The starting design was a nanobody (VHH) modelled against a surface-adhesin protein E-like domain-containing protein from Pseudomonadota. All structures and outcomes described here were computed, and none was measured. Numbering is sequential along each chain, with no antibody scheme applied.

Target: MKKLLLTALLCFSINGFAFNWVKVSKNSMGNSYVDVDSIKKRDGLIYCQVLIDNLKSIAGASYSSIGKWKVDCSNEKVVWLSLSSYSKSMGEGKITSATYHSSNLVGLTPNKILYPTLNSPYYNLMKFACDNAK

Starting design: QVQLQESGGGLVQAGGSLRLSCAASGTLYRFNVMGWYRQAPGKEREFVAAIWVDGITNYADSVKGRFTISRDNAKNTVYLQMNSLKPEDTAVYYCAVLELAGSDSFNYFYWGQGTQVTVSS

Predicted starting complex, target first:
Amino acid sequence: MKKLLLTALLCFSINGFAFNWVKVSKNSMGNSYVDVDSIKKRDGLIYCQVLIDNLKSIAGASYSSIGKWKVDCSNEKVVWLSLSSYSKSMGEGKITSATYHSSNLVGLTPNKILYPTLNSPYYNLMKFACDNAK
Amino acid sequence: QVQLQESGGGLVQAGGSLRLSCAASGTLYRFNVMGWYRQAPGKEREFVAAIWVDGITNYADSVKGRFTISRDNAKNTVYLQMNSLKPEDTAVYYCAVLELAGSDSFNYFYWGQGTQVTVSS
């Protein structure tokens, strides 16, 4: 009983599948994490999930967001595959917005492409994912 | 640099209507969240309404049923239709936009300069 609750608090919820969030970067608005168990290498690219955990609500309703990344480590390129916002910290609560289907964007923009600047919060997330890929 | 231009404020009698507009310029990005906040004299800035890029909306309880937010993603413009205005709606209304997935970091918040709304009895 106590061991299961402790495990759920440290690694994932009692009722959920495993997330293993490791804090990697921050800014004045909050902290960001990589799910180290989500890091997968396919065809020379890295896929992972990232979490943004906010100190204050966004738009009166959202305290965190989870996104899926595709990373080209050699070109230092990141693609947002999806982004969902949540009503509670650390991806908990209900979804308050779901944009992981980029077809909802005006102009039919498929995905957001980034080339993060050295030492920026997103660069540090990208570097962590690349360094920890198997 | 992102710039926000609000318009549509003014003086109106209680029960009247106003429509606020805010156009964002200086970028081609579609903002994840566009919205409105307001600040009355001597009070903290408070949330009014927001609309996500996918069209989901959220409203403060005090404005539900009276205010309607909408956006035109092609023009990077957000609108606030304010109906059945009350004296307690008197405030400076600020346009706000948020890019959750900015180029180097998260939660880039941009603010307009504000437009005065005054509702007389």
């Amino acid at each position: 009983m106590k061991k299961l609750l402790l495990t759920a608090l440290l690694c994932f919820s009692i009722n959920g599948f495993a997330f293993n969030w490791v804090k990697v970067s921050k800014n004045s608005m909050g902290n960001s994490y990589v799910d180290v168990d989500s890091i997968k290498k396919r065809d020379g690219l890295i896929y992972c999930q990232v979490l943004i955990d906010n100190l204050k609500s966004i738009a009166g309703a959202s305290y965190s967001s989870i996104g899926k990344w595709k990373v080209d480590c050699s070109n230092e390129k990141v693609v947002w595959l999806s982004l969902s916002s949540y009503s509670k910290s650390m991806g908990e609560g209900k979804i308050t917005s779901a944009t992981y289907h980029s077809s909802n964007l005006v102009g039919l923009t498929p995905n957001k492409i980034l080339y993060p600047t050295l030492n920026s919060p997103y660069y540090n997330l990208m570097k962590f994912a690349c360094d920890n890929a198997k | 640099q992102v710039q926000l231009q609000e318009s549509g404020g003014g003086l109106v009698q209680a029960g009247g209507s106003l429509r606020l507009s805010c156009a964002a310029s200086g970028t081609l990005y579609r903002f994840n969240v566009m919205g409105w906040y307001r600040q009355a004299p001597g009070k903290e800035r408070e949330f009014v309404a927001a609309i996500w890029v996918d069209g989901i909306t959220n409203y403060a309880d005090s404005v539900k049923g009276r205010f309607t937010i909408s956006r035109d993603n092609a023009k990077n413009t957000v609108y606030l239709q304010m109906n059945s205005l009350k004296p307690e709606d008197t405030a400076v209304y600020y346009c706000a936009v948020l890019e959750l997935a900015g180029s180097d970091s998260f939660n880039y918040f941009y603010w307009g300069q504000g437009t005065q709304v005054t509702v007389s009895s």

The nanobody sat mainly on its CDR3. Its Phe106 nestled among the target's Asn27, Gly30, Ile52, Pro121, Tyr122 and their neighbours, while its Asp104, Ser105 and Asn107 supplied hydrogen bonds. Its Leu100 and Ala101 lay against the target's Leu83 and Trp80. To one side, framework Phe47 and CDR2 residues Ala50, Trp52 and Asn58 gathered around the target's loop at Ala59. Each design below was built on, and compared with, the best one so far, called the incumbent.

## Design 1: Y29R+E99I+L100I

Introduced into this binder, Y29R+E99I+L100I was a predicted setback for binding. The binder's Tyr29 (CDR1) and Glu99 (CDR3) had no consistent target contacts, but Leu100 had touched the target's Leu83 and made a backbone hydrogen bond to Tyr122. The variant could not be placed reliably. Branching closer to the backbone may have disturbed CDR3, though no single mutation can be blamed.

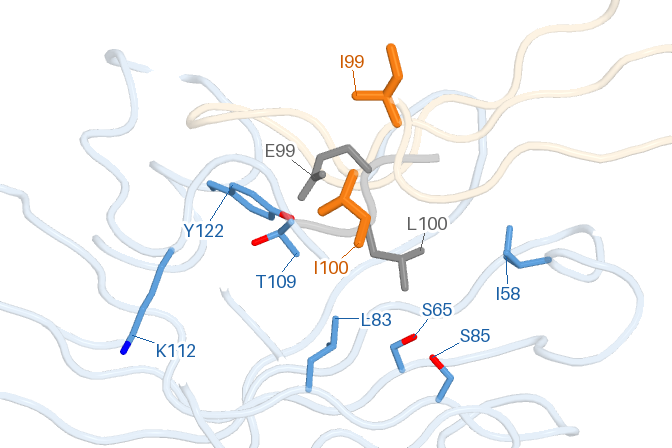
L100I and E99I near the target's Ile58, Leu83 and Tyr122, with old side chains gray, new ones orange and target residues blue. Dashes in these pictures mark polar contacts in a single prediction; the description keeps to bonds found in a majority of the models.

## Design 2: E99I+D104P

Predicted binding after E99I+D104P was weaker, with no dependable pose. In CDR3, Asp104 had hydrogen-bonded to the target's Thr117, Ser120 and Tyr122 through its side chain or backbone. Proline has neither a carboxylate nor a backbone NH, so it probably could not sustain that network, although E99I may also have contributed.

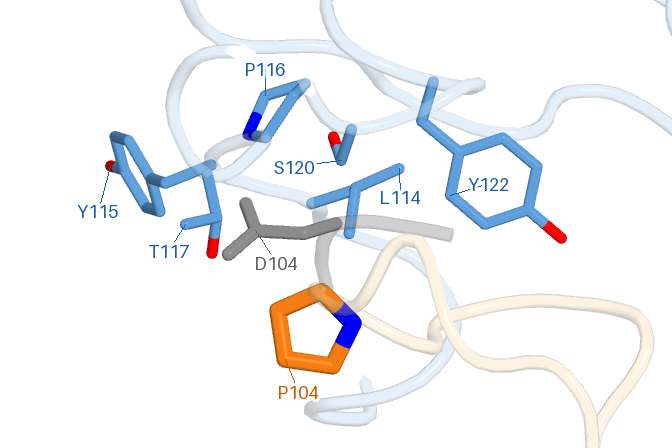
D104P beside the target's Thr117, Ser120 and Tyr122.

## Design 3: I56S

Placed in the incumbent, I56S seemed inconsequential for predicted binding. Ile56 in CDR2 had only grazed the target's Thr96, Ser97 and Ala98, and serine made no lasting contact. Elsewhere, the binder's Tyr29 picked up the target's Thr109. The isoleucine apparently contributed little, and the starting design stayed in place.

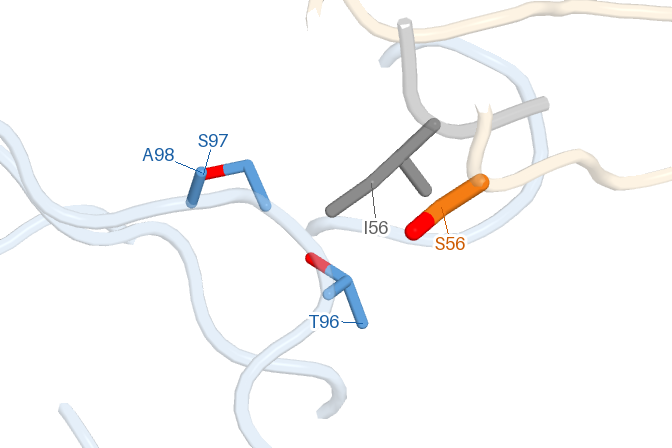
I56S by the target's Thr96, Ser97 and Ala98.

## Design 4: I56L

As far as modelled binding went, I56L was detrimental, and the pose became uncertain. Leucine is just as hydrophobic as isoleucine and differs only in where it branches. The light contacts with the target's Thr96 to Ala98 do not explain why it fared worse than serine.

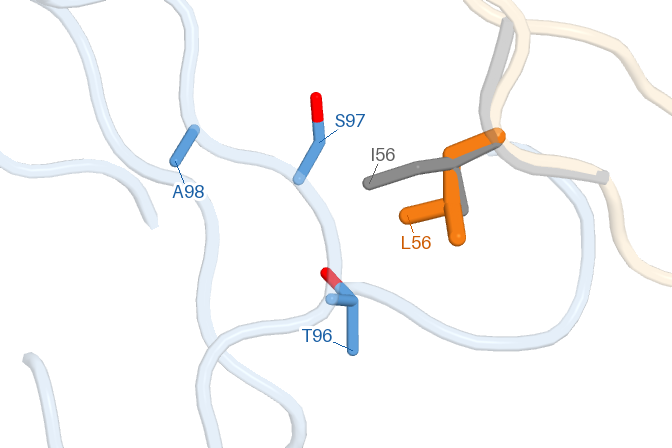
I56L next to the target's Thr96, Ser97 and Ala98.

## Design 5: F106H

The F106H variant was predicted to bind the target worse and had no trustworthy pose. Phe106 had been the binder's most extensively packed residue, reaching the target's Ile52, Pro121, Tyr122 and the stretch around Asn27. Histidine keeps a ring but is smaller and more polar, so it likely filled this partly hydrophobic site poorly.

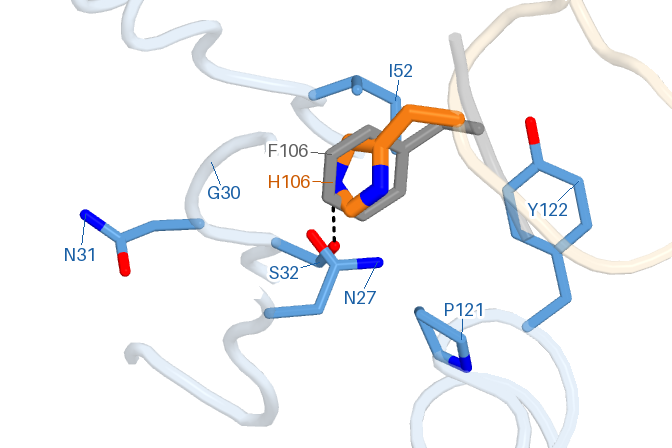
F106H among the target's Asn27, Ile52, Pro121 and Tyr122.

## Design 6: F109L

In this binder, F109L was a neutral change for computed binding and was not kept. Phe109 in CDR3 had rested on the target's Met29, a contact leucine did not maintain. The binder's Asn58 gained a hydrogen bond to the target's Gly60 backbone, while its Leu100 lost the one to Tyr122. Either the ring mattered little or these shifts offset its loss.

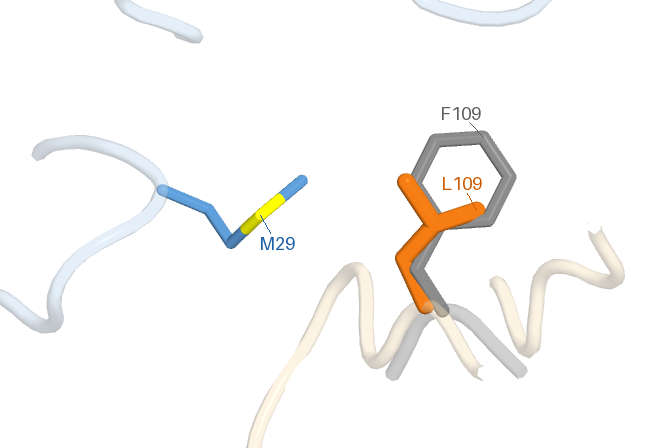
F109L beside the target's Met29.

## Design 7: L100W

Binding after L100W was expected to be weaker, and the model settled on no clear pose. Leu100 had fitted against the target's Leu83, an aliphatic pairing. A much larger, rigid indole plausibly crowded this part of CDR3 against the target's strands.

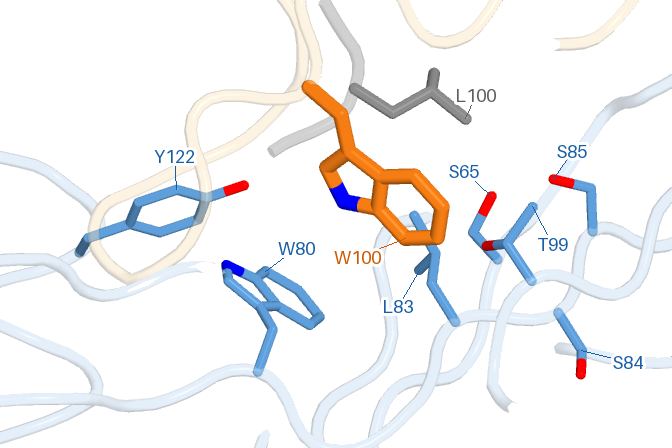
L100W near the target's Trp80, Leu83 and Tyr122.

## Design 8: Y29F

In the model, Y29F appeared favorable to binding, and this design became the incumbent. The mutation removed only a hydroxyl from CDR1. Neither tyrosine nor phenylalanine held a consistent contact with the target, so the contacts leave the gain unexplained.

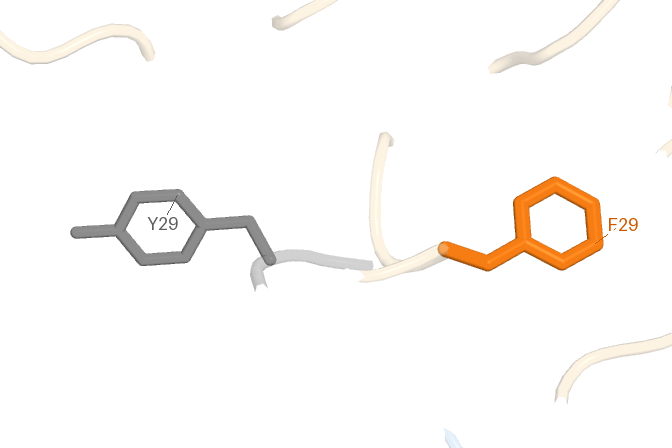
Y29F, with no target residue close enough to be drawn.

## Design 9: F106L+N107F

For predicted binding, F106L+N107F was severely detrimental, leaving no reliable pose. Leucine removed the binder's deeply packed ring at 106. Phenylalanine replaced Asn107, which had touched the target's Met29 and hydrogen-bonded to its Asn54. A ring one position along apparently did not compensate, and the lost packing and lost amide may both have counted.

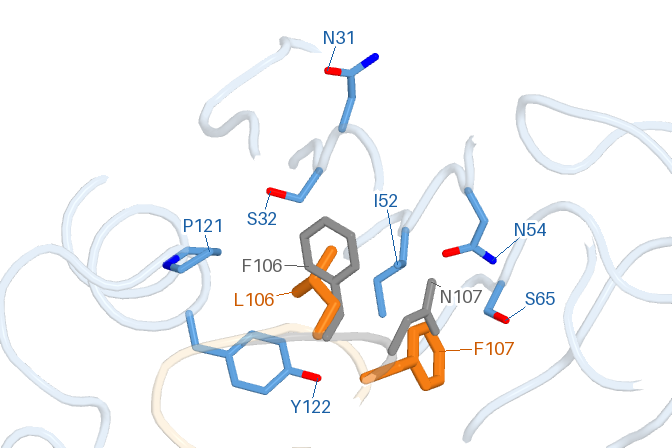
F106L and N107F near the target's Ile52, Asn54 and Tyr122.

## Design 10: S105K

The S105K variant was modelled as binding far worse and could not be positioned with confidence. Ser105 in CDR3 had hydrogen-bonded to the target's Asn27 while lying against Pro121. A long, charged lysine probably could neither fit there nor reproduce the short reach of the hydroxyl.

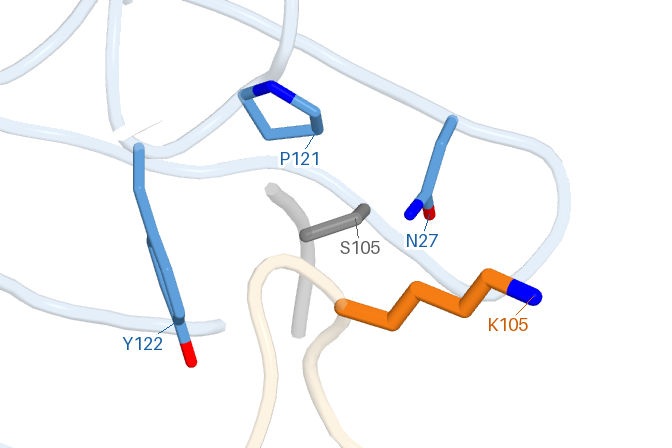
S105K by the target's Asn27, Pro121 and Tyr122.

## Design 11: I56R+A101G+F106L

Introducing I56R+A101G+F106L set predicted binding back, and the pose was unreliable. Arginine put a charge at the binder's lightly engaged position 56, glycine removed the methyl that had met the target's Trp80, and leucine again replaced the ring beside the target's Ile52 and Tyr122. The result was consistent with a need for Phe106 but did not isolate it.

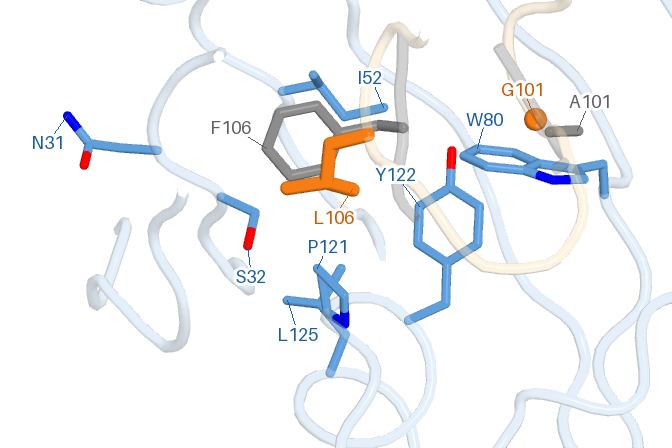
F106L and A101G near the target's Ile52, Trp80 and Tyr122.

## Design 12: R30Y+L98I+A101T

Computed binding after R30Y+L98I+A101T was stronger, and all three mutations were carried forward. In CDR1, Arg30 had only brushed the target's Pro110, whereas Tyr30 lay against His101, Leu105 and Pro110. In CDR3, Ile98 and Thr101 kept their predecessors' contacts with the target's Ile58 and Trp80.

More of CDR1 engaged as well: the binder's Phe29 reached the target's Asn111 and Leu114, and its Phe31 reached Trp80. The binder's Trp52 lost contact with Ser85, and its Asp104 lost the backbone bond to Ser120. A flat ring settling on the target's loop is a plausible source of the gain, but the mutations were not tested separately.

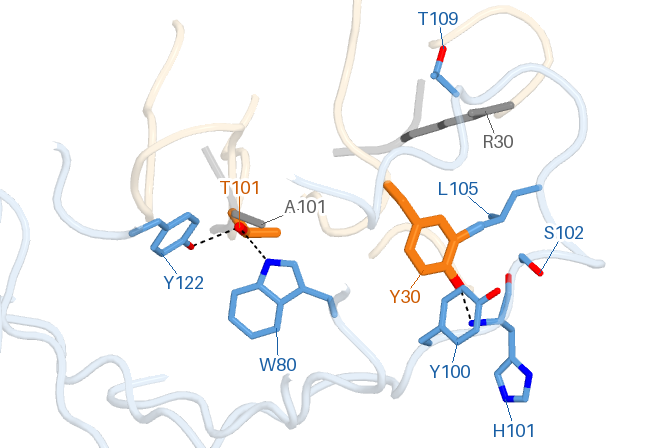
R30Y and A101T near the target's Trp80, His101 and Leu105.

## Design 13: F29Y+N58A

Added to the incumbent, F29Y+N58A looked favorable to predicted binding, and the pair was kept. The restored Tyr29 lay on the target's Thr109 and Lys112, where Phe29 had met Asn111 and Leu114. In CDR2, Ala58 gave up asparagine's hydrogen bond to the target's Ala59 backbone and only skimmed that loop.

The binder's Leu28 and Tyr30 now both formed backbone-to-backbone hydrogen bonds with the target's Thr109, and Leu28 also met Leu108. That pairing may have outweighed a few packing contacts lost elsewhere. Since Y29F had helped earlier, either the preference at 29 depended on its surroundings or N58A supplied the gain.

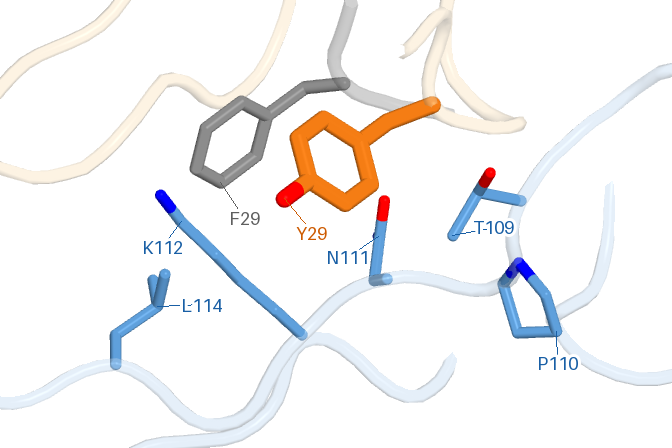
F29Y beside the target's Thr109, Asn111, Lys112 and Leu114.

## Design 14: D54E

Where modelled binding was concerned, D54E was detrimental. Asp54 in CDR2 had hydrogen-bonded to the target's Thr96 and the backbone of Ser97, but glutamate merely rested on Ala98. The binder's Ser105 and Phe106 also lost their bonds to the target's Asn27, although its Gly102 gained one to Lys112. With the charge unchanged, the extra methylene probably carried the carboxylate past its partners.

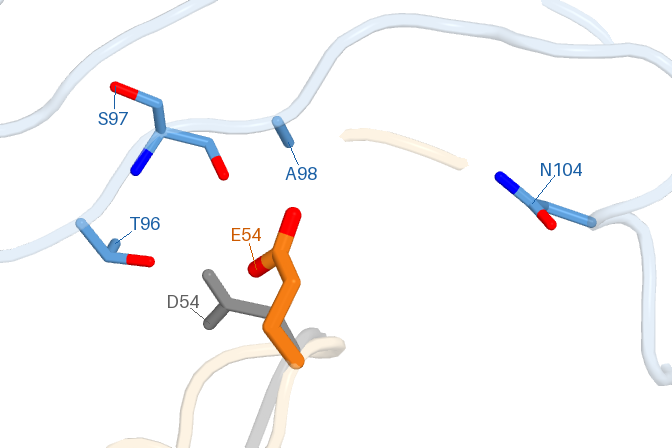
D54E by the target's Thr96, Ser97 and Ala98.

## Design 15: Y30R+V53P+T101A

The Y30R+V53P+T101A variant was predicted to bind much worse. Tyr30 had packed against the target's Asn104, Leu105 and Leu108 and paired with the Thr109 backbone, and Val53 in CDR2 had also touched Leu108. Neither replacement held a contact. Ala101 stayed on the target's Trp80, but its backbone bonded to Lys112 instead of Tyr122. Losing the grip around Leu108 is the likeliest explanation, though the cost cannot be divided among the mutations.

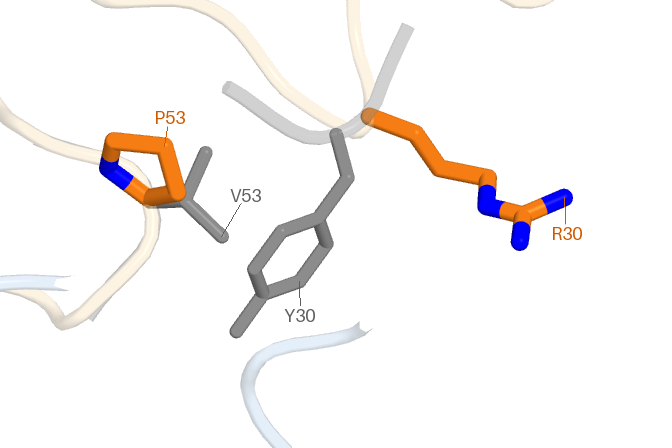
Y30R and V53P, with no target residue near enough to be drawn.

## Design 16: T27I+L28F+N32I

In this binder, T27I+L28F+N32I was a large setback for predicted binding. These CDR1 residues had lined the target's Leu108 and Thr109, Asn32 only lightly, and none of their replacements stayed in contact. Both backbone bonds to Thr109 disappeared, including the one from the binder's unchanged Tyr30. The added hydrophobic bulk apparently disrupted a fit that depended on the loop's shape.

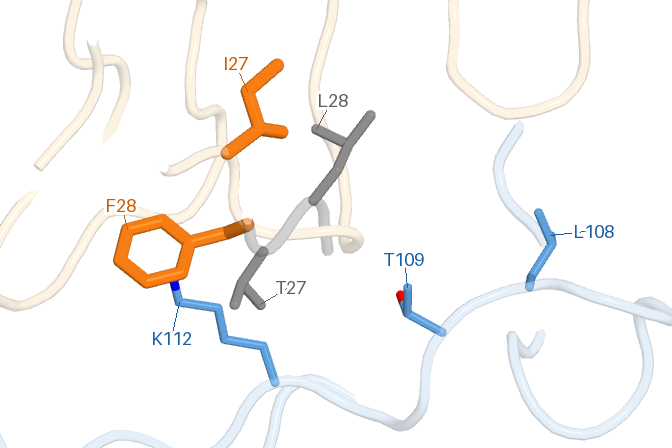
L28F and T27I near the target's Leu108, Thr109 and Lys112.

## Design 17: T101S+D104Y

Binding after T101S+D104Y was computed to be far weaker. Ser101 still touched the target's Trp80 but lacked the backbone bond to Tyr122. Tyr104 kept none of aspartate's contacts with the target's Thr117, Ser120 and Tyr122. As with proline earlier, this suggests the site favors a compact hydrogen-bond acceptor, although both replacements came with a second mutation.

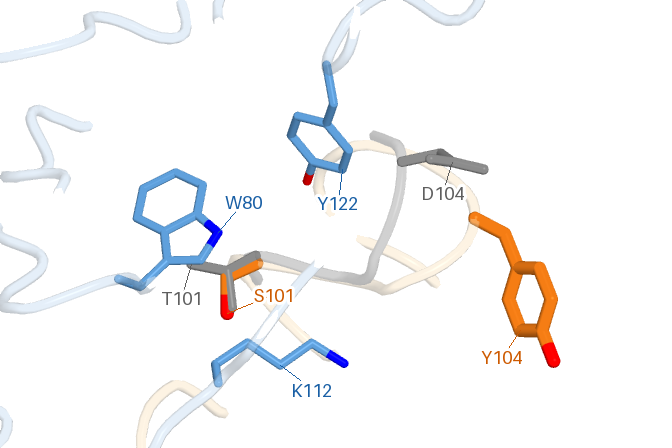
D104Y and T101S with the target's Trp80, Lys112 and Tyr122.

## Design 18: T101K+S103I+F109I

It seemed that T101K+S103I+F109I was strongly unfavorable to predicted binding, and no convincing pose emerged. Lysine put a long cation where the binder's Thr101 had met the target's Trp80, not far from the target's own Lys112. Isoleucine at 103 removed the serine that had hydrogen-bonded to that lysine, and isoleucine at 109 removed a ring lying on the target's Met29 and Ile58. Any of these could have contributed.

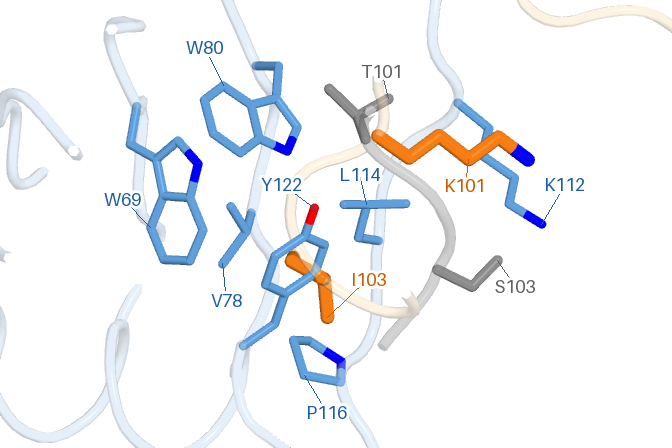
S103I and T101K near the target's Trp80, Lys112 and Tyr122.

## The overall best design

Design 13 came out on top, with a confidently modelled interface and far better predicted binding than the start. It carried R30Y+N58A+L98I+A101T, position 29 having returned to tyrosine.

Final design: QVQLQESGGGLVQAGGSLRLSCAASGTLYYFNVMGWYRQAPGKEREFVAAIWVDGITAYADSVKGRFTISRDNAKNTVYLQMNSLKPEDTAVYYCAVIELTGSDSFNYFYWGQGTQVTVSS

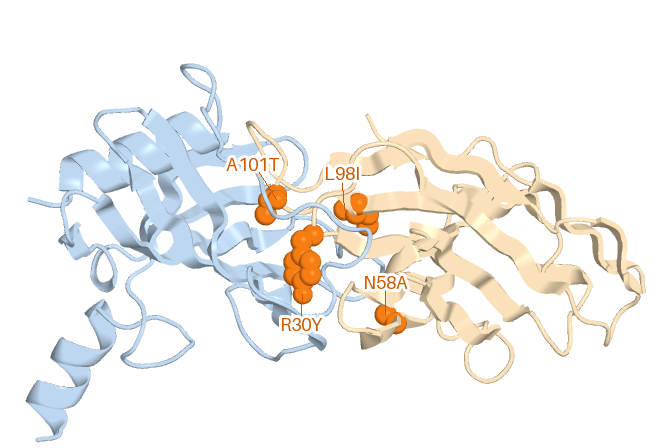
The final complex, with the target pale blue, the binder pale orange and side chains that differ from the start as orange spheres.

## What this target wants

The predictions favor a CDR3 anchored by phenylalanine at 106, against the target's Ile52 and Tyr122, with short polar residues around it. The binder's Ser105 serves the target's Asn27, Asp104 serves Thr117, Asn107 serves Asn54 and Ser103 serves Lys112. Leucine suits position 100, and a small residue, threonine in the best design, sits at 101 against the target's Trp80. Single mutations support the choices at 100, 105 and 106, while the others rest on contacts and combined changes.

The models also favor a CDR1 lying along the target's Leu108 and Thr109, with Leu28 and Tyr30 pairing backbone to backbone and Phe31 packing around the target's Trp80 and Leu83. In CDR2 they prefer aspartate at 54 to reach the target's Thr96 and Ser97, alongside Trp52 on Ala59 and Val53 on Leu108. Position 29 accepted either phenylalanine or tyrosine, and serine at 56 and leucine at 109 were tolerated in the starting design.

The changes to avoid, on these predictions, are histidine at 106, lysine at 105, tryptophan at 100, glutamate at 54 and leucine at 56. Replacing Asp104 or Tyr30, or adding hydrophobic bulk to CDR1, also looks risky. Side-chain length and shape appear to matter more here than extra hydrophobic surface.